# Tuning a minibinder against a DUF2262 protein

The target, a DUF2262 domain-containing protein from Actinomycetes: MSEPVRHPLGEFVFVPGTGSVHGWFEGTLRATAAVELVVDTEDPNLARGVLDDVARERETGVLTDGSLIGRIVADLLDLANEVWLDDDEQITARQFRNSLTLMRLTVDAEGVFGAIFHDDADVFAGHGIEVIGTLAHGATKASISG

The starting binder, a helical design of 66 residues: MMSERLAWYRRELDRLYEAGDYEGLRALQLELGQQEKISPEERRDYKELMREFKAVYREMQRRRRR

Modelled complex:
């Protein structure tokens, strides 16, 4: 049973695993009250290291909203307009960017991350949007998630 | 003429809708909406199927309120 991890990003409480699923740390980002952060390790020392990396990458790196949303627009705008939206529902890149809100970020000890976005425009019929990547290489793919 | 792939999606849509399996319909919509290799010949039928799935989604939203 691990004690909470306190960090400039926020306070992260341990969630025990079940069966073959290991535990993790989770909390709400202090600077962005609606965003949940999951640090996907049960080792509090590794979790502190991940939190340091996340803090840095959120400020100036691959985890900025601009970087993550840029991947979403690059991968999904054309799909949205060509497949999911009717001819009278088309959206611009700016409209799409402005509809996206980061809800959840998950980062593991190897630097693999996933980000879940909410889309106020409901472009994908109630499905969410996921961005995956690594801290070393940035976002690699955005996709529709269920 | 609808391709065999899209015809299968058409039949599954009808089956799941008649069964009231709305979780199945959502999963099928997601699978169809991420197809990357839709030929020019398939495009009209593909878009029509996507519109039908969206109509079902909108119907589900309306029914969620009492």
């Amino acid at each position: 049973m691990s004690e909470p991890v306190r960090h400039p990003l926020g306070e992260f409480v341990f969630v025990p695993g079940t069966g073959s699923v290991h535990g993790w740390f989770e909390g709400t980002l202090r600077a962005t009250a609606a965003v949940e952060l999951v640090v996907d390790t049960e080792d509090p020392n590794l979790a502190r290291g991940v939190l340091d990396d996340v803090a840095r990458e959120r400020e100036t790196g691959v985890l900025t909203d601009g970087s993550l949303i840029g991947r979403i627009v690059a991968d999904l705008l054309d799909l949205a307009n060509e497949v999911w939206l009717d001819d009278d529902e088309q959206i611009t890149a700016r409209q799409f960017r402005n509809s996206l809100t980061l809800m959840r970020l998950t980062v593991d000890a190897e630097g693999v991350f996933g980000a879940i976005f909410h889309d106020d425009a409901d472009v994908f019929a109630g499905h969410g949007i996921e961005v995956i990547g690594t801290l070393a290489h940035g976002a690699t793919k955005a996709s529709i998630s269920g | 003429m609808m391709s065999e792939r899209l015809a299968w999606y058409r039949r599954e849509l009808d089956r799941l809708y008649e069964a009231g399996d709305y979780e199945g319909l959502r999963a099928l919509q997601l699978e169809l909406g991420q197809q990357e290799k839709i030929s020019p010949e398939e495009r009209r039928d593909y878009k029509e199927l996507m519109r039908e799935f969206k109509a079902v989604y909108r119907e589900m939203q309306r029914r969620r309120r009492r």

The site on the target combines a helical stretch from D78 to W84, the acidic loop after it, a loop at A125 to H127, and a strand and loop at S143 to G146. The binder meets it with helices 2 and 3. Residues numbered 66 or below are the binder's, and higher numbers are the target's. Every structure and binding effect here is computed and still needs testing by experiment.

1. On binder helix 2, Q29 touches target W84 and hydrogen-bonds to H127, while L30 rests against H127 and I144. On helix 3, Y57 hydrogen-bonds to D122 and the G126 backbone. Is Q29M+L30A+Y57Q a predicted upgrade? Prediction: Yes, an upgrade, and it becomes the running best. M29 lies against both W84 and H127, A30 only grazes the target, and Q57 bonds to the A125 backbone. Flexible, nonpolar methionine plausibly suits those aromatic rings, though the three mutations share the credit.

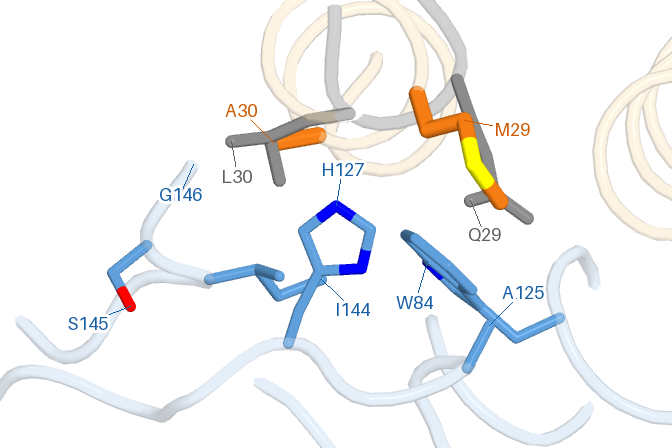
L30A and Q29M near target W84, H127 and I144, with old side chains gray, new ones orange and target residues blue. Dashes in these pictures mark polar contacts in a single prediction; the text goes by what most predictions agree on, which may be fewer bonds.

2. G33, in helix 2, makes a backbone hydrogen bond to target W84. On helix 3, R43 forms a salt bridge with E82, and Q57 bonds to A125. Judge the G33T+R43A+Q57A variant: does predicted binding drop? Prediction: Yes, it drops sharply. The binder has no reliable placement. Threonine may crowd a close backbone approach, but the alanines also remove polar contacts.

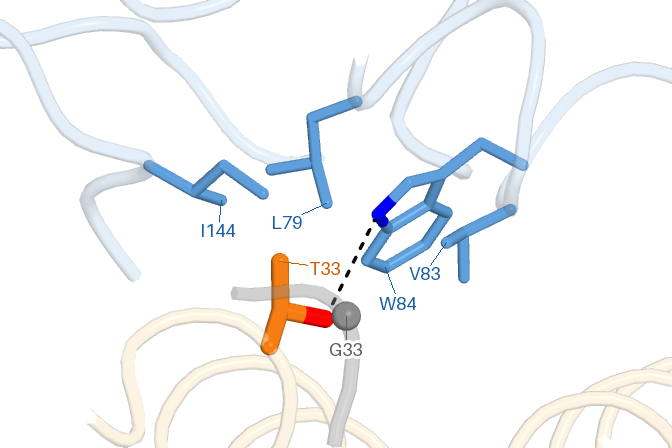
G33T beside target L79, V83, W84 and I144.

3. R26, in helix 2, lies against target H127 and bonds to the G126 backbone. A30 skims the surface nearby, and R43 pairs with E82. True or false: R26S+A30Y+R43N changes predicted binding very little. Prediction: False; binding deteriorates greatly. No convincing complex emerges. Tyrosine may be too large for position 30, while the shorter residues at 26 and 43 probably lose their reach.

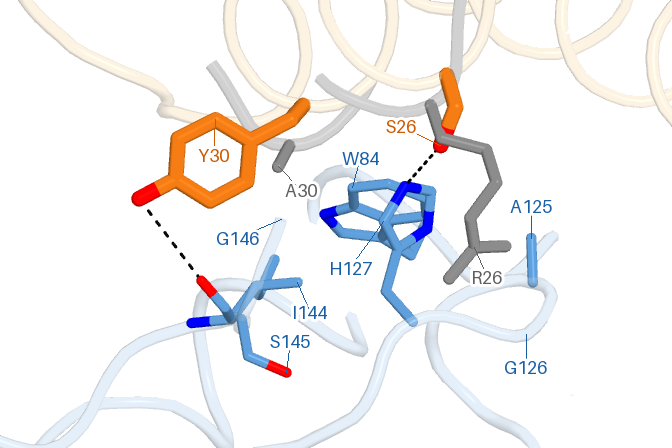
A30Y and R26S near target W84, H127 and I144.

4. R26 leans on target H127 and bonds to G126, whereas K37, in the loop between helices 2 and 3, has no lasting contact. Is R26M+K37P expected to be affinity-enhancing or affinity-reducing? Prediction: Expected to be enhancing, so both mutations are carried forward. M26 keeps the packing and backbone bond with H127, and P37 now touches V83, although R43 loses its salt bridge. Proline may stiffen the loop while adding nonpolar contact, but its effect is not isolated.

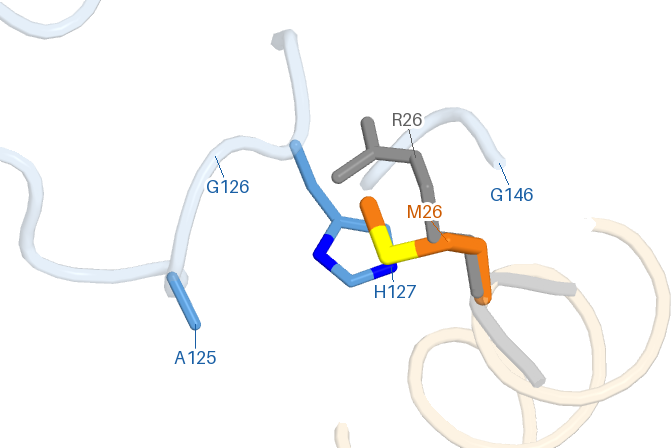
R26M beside target G126 and H127.

5. M26 sits against target H127, and Q57 hydrogen-bonds to the A125 backbone. Is the M26F+Q57M variant predicted to bind less or more avidly than the running best? Prediction: Much less avidly. F26 spreads across G126, H127 and G146, but M57 only brushes the target. Losing glutamine's hydrogen bond may matter more than the added packing, or the ring may fit poorly.

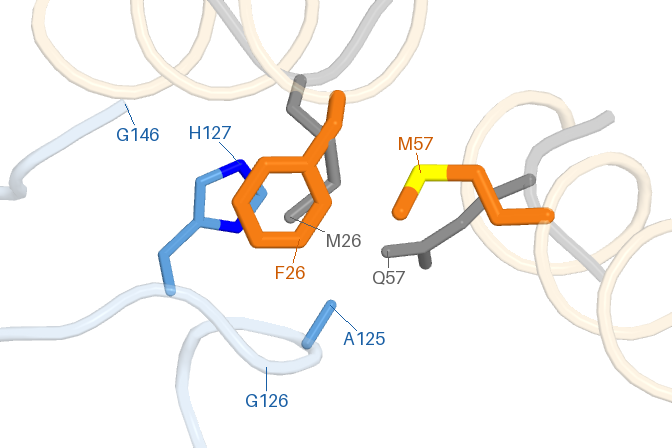
M26F and Q57M around target A125, G126, H127 and G146.

6. M29 contacts target W84 and H127, and Y46, on helix 3, rests on V83. Does the M29I+Y46L variant show enhanced predicted affinity? Prediction: No, greatly diminished. Both replacements keep the same partners, so their contacts alone don't explain the fall. Elsewhere, P37 leaves V83 and R43 leaves E82, hinting that the changed shapes alter how the binder sits.

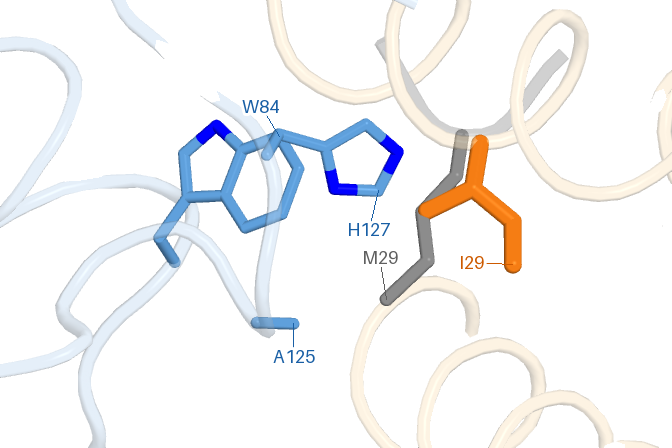
M29I beside target W84, A125 and H127.

7. E36, in the binder's connecting loop, makes only glancing contact with target L79. Is E36K a predicted upgrade? Prediction: Yes, an upgrade, and it joins the running best. K36 forms a salt bridge with E82. This mutation stands alone, and the likely explanation is charge: beside an acidic stretch of the target, lysine turns repulsion into attraction.

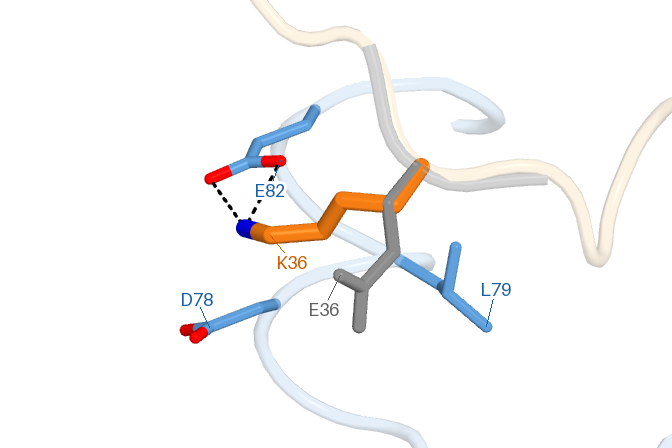
E36K near target D78, L79 and E82.

8. Y46 touches target V83. Its neighbor K47 bonds to the N81 and L85 backbones, lies along E82 and forms a salt bridge with D87. Judge the Y46L+K47Y variant: does predicted binding drop? Prediction: Yes, it drops. L46 still meets V83, and Y47 settles against D86 and D87, bonding to the latter's backbone. The salt bridges from positions 47 and 36 both disappear, and a neutral ring is probably a poor substitute among so many acids.

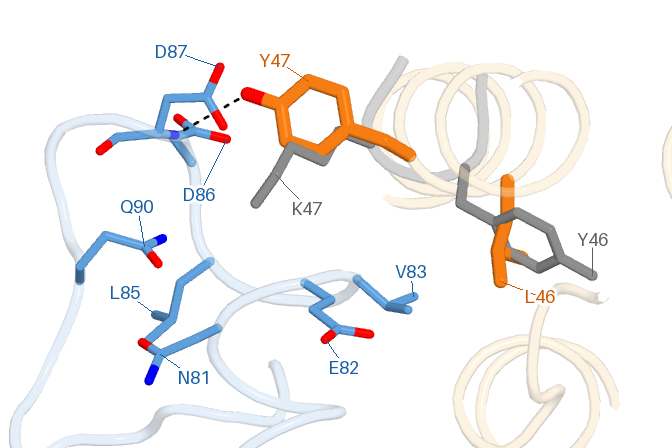
K47Y and Y46L by the target segment from N81 to D87.

9. L13, in helix 1, has no consistent contact with the target, while R43 lies against E82. True or false: L13H+R43T changes predicted binding very little. Prediction: False; binding deteriorates badly. H13 stays off the interface, and T43 scarcely reaches E82. These small contact changes explain little. Histidine might disturb the binder's own fold, or arginine's charge might be missed.

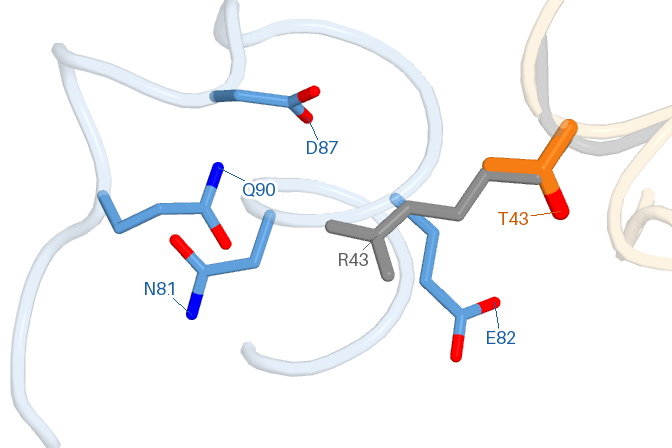
R43T near target N81, E82 and D87.

10. M26 nestles against target H127, and R51, on helix 3, forms a salt bridge with D86. Is M26L+R51K expected to be affinity-enhancing or affinity-reducing? Prediction: Expected to be reducing. K51 preserves the salt bridge and adds packing against D86. L26 keeps its backbone bond but no longer rests on H127, making the shorter, branched leucine the likelier cause.

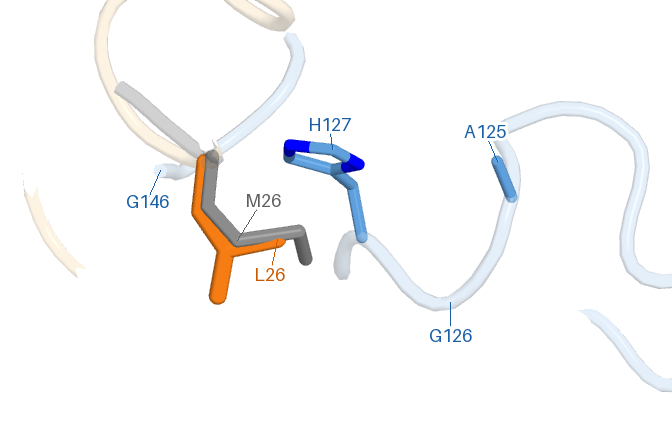
M26L beside target G126 and H127.

11. M50, on helix 3, lies across target V83 and W84. Is the M50E variant predicted to bind less or more avidly than the running best? Prediction: Far less avidly. This mutation alone leaves the binder without a dependable docking position. Burying a carboxylate against valine and tryptophan probably strips away its water with nothing in return, and the surrounding acids would repel it.

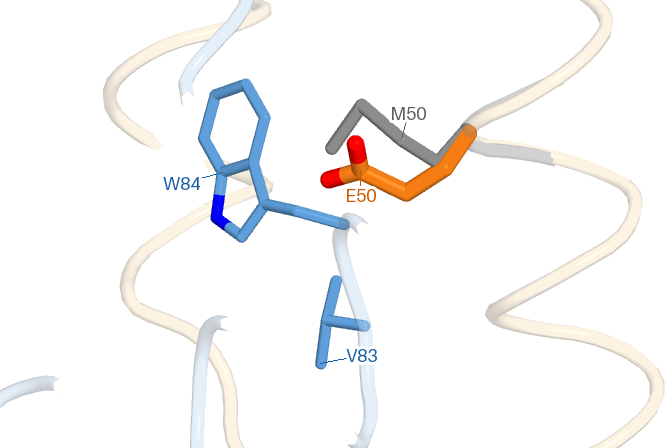
M50E by target V83 and W84, with the variant laid onto the earlier design's pose.

12. G33 hydrogen-bonds to target W84 through its own backbone, and K54, on helix 3, bonds to the backbone of W84. Does the G33D+K54Y variant show enhanced predicted affinity? Prediction: No, severely diminished. The binder cannot be placed with any certainty. Aspartate adds bulk and charge where there was no side chain, and tyrosine removes lysine's amino group, so both links to W84 may suffer.

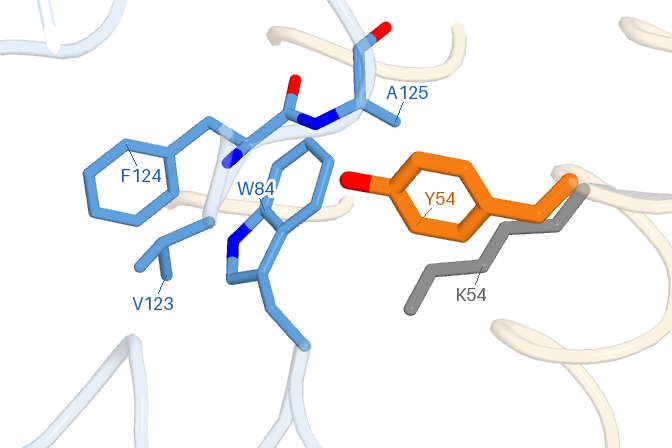
K54Y near target W84, F124 and A125, with the variant overlaid on the earlier design's pose.

13. M26 contacts target H127. Q34, on helix 2, lies against S143 and I144 and bonds to the I144 backbone. Is M26Y+Q34L a predicted upgrade? Prediction: No, a downgrade. Y26 adds a bond to the G126 backbone and reaches G146, but L34 retains only the packing with I144. As with F26, a ring's extra contacts come alongside a lost glutamine hydrogen bond, so either change could be responsible.

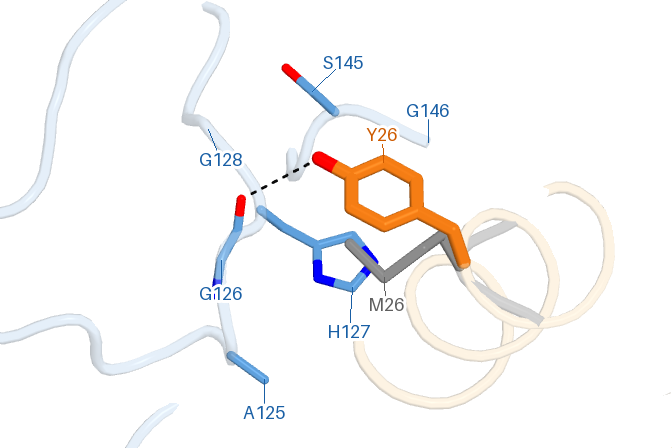
M26Y beside target G126, H127 and G146.

14. G33 bonds to target W84, K36 pairs with E82, and K47 engages N81, E82, L85 and D87. Judge the G33A+K36L+K47R variant: does predicted binding drop? Prediction: Yes, it drops steeply. No trustworthy bound arrangement appears. Even a methyl group may be too much at position 33, although both lysines change as well.

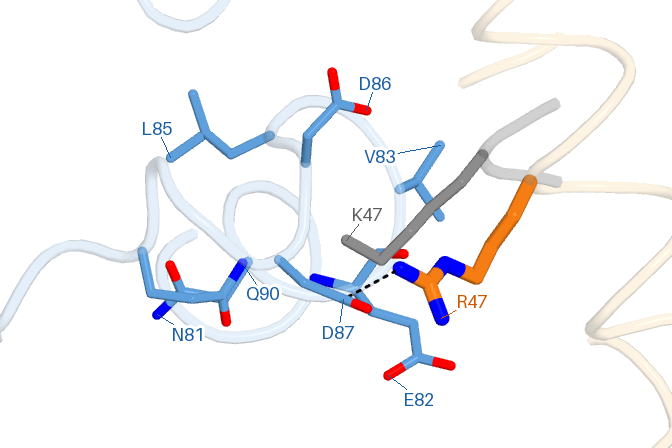
K47R near target N81, E82, L85 and D87.

15. In the binder's loop, K36 forms a salt bridge with target E82, and P37 sits against E82 and V83. True or false: K36V+P37H changes predicted binding very little. Prediction: False; binding deteriorates. Neither new residue keeps a stable contact, and R43 also slips off E82. The loop seems to let go of the target helix without lysine's charge and proline's ring.

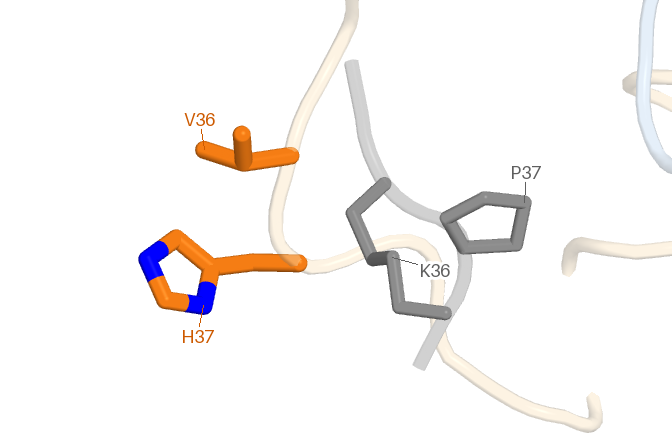
K36V and P37H, with the old binder laid onto the new pose and no target residue close enough to draw.

16. Q35, in the loop, grazes target L79 and V83. Y46 rests on V83, and K47 links N81, E82, L85 and D87. Is Q35Y+Y46I+K47R expected to be affinity-enhancing or affinity-reducing? Prediction: Expected to be reducing. Y35 finds no regular partner, I46 stays on V83, and R47 holds L85 and D87 but gives up N81 and E82. P37 leaves V83, as in both variants containing Y46L, suggesting that tyrosine at 46 helps position the loop.

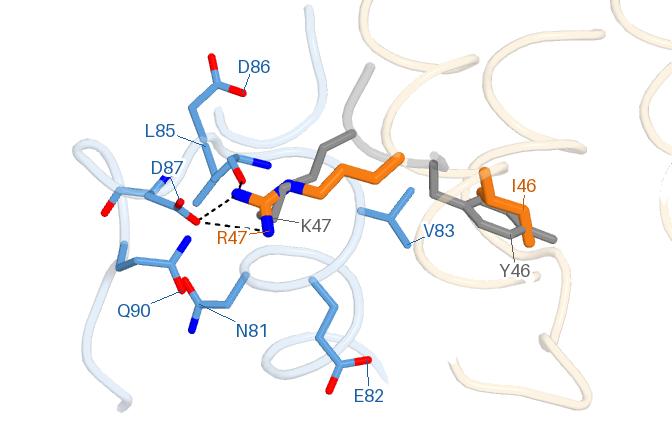
K47R and Y46I near target V83, L85 and D87.

17. G33 bonds to target W84, while K47 supplies backbone contacts and the salt bridge with D87. Is the G33Y+K47L variant predicted to bind less or more avidly than the running best? Prediction: Far less avidly. The modelled placement is again unreliable, as in every variant that replaces G33. Crowding is a plausible cause, and leucine also cannot make lysine's polar interactions.

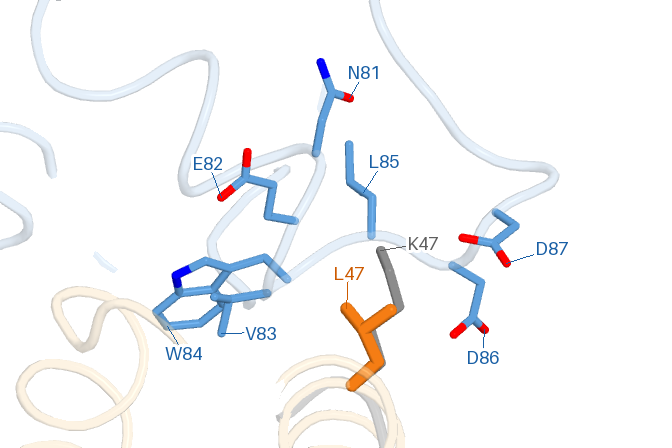
K47L by target N81 to D87, with the variant superimposed on the earlier design's pose.

18. M29 lies against the rings of target W84 and H127. Does the M29Y variant show enhanced predicted affinity? Prediction: No, strongly diminished. Y29 keeps both partners and adds A125, but P37 loses V83, R43 loses E82, and K47 loses its bond to N81. The rigid ring probably shifts the binder enough to loosen its hold on the target helix.

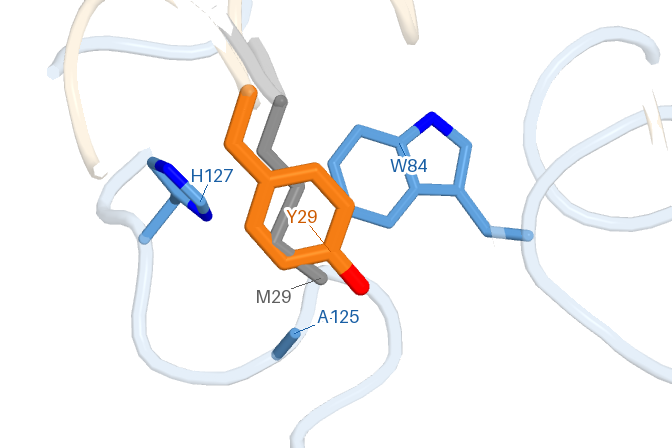
M29Y among target W84, A125 and H127.

The overall best is variant 7, which carries R26M+Q29M+L30A+E36K+K37P+Y57Q. It has a confidently modelled interface and is predicted to bind far better than the starting design.

Its sequence: MMSERLAWYRRELDRLYEAGDYEGLMALMAELGQQKPISPEERRDYKELMREFKAVQREMQRRRRR

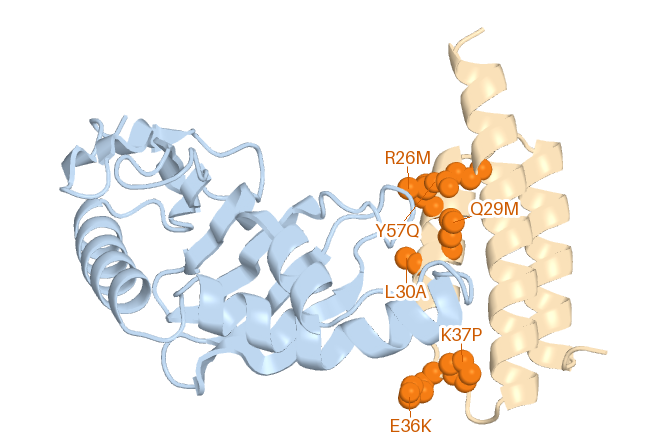
The final complex, with the target pale blue, the binder pale orange and side chains that differ from the start as orange spheres.

What does this target want? The predictions favor flexible, nonpolar side chains over target V83, W84 and H127, supplied by binder M26, M29 and M50. They also favor Y46 and P37 against V83, a small residue at 30, and glycine at 33, where the backbone meets W84.

Around that center, they favor positive residues facing the target's acids: K36 and R43 at E82, K47 at D87, and R51 at D86. Hydrogen bonds to the target backbone complete the interface, from Q34 to I144, K47 to N81 and L85, K54 to W84, and Q57 to A125.

The clearest things to avoid, each shown by a single mutation, are glutamate at 36 or 50 and tyrosine at 29. The other preferences rest on combined changes and are less certain, though the predictions consistently disfavor variants with a side chain at 33 or a replacement for Y46 or K47.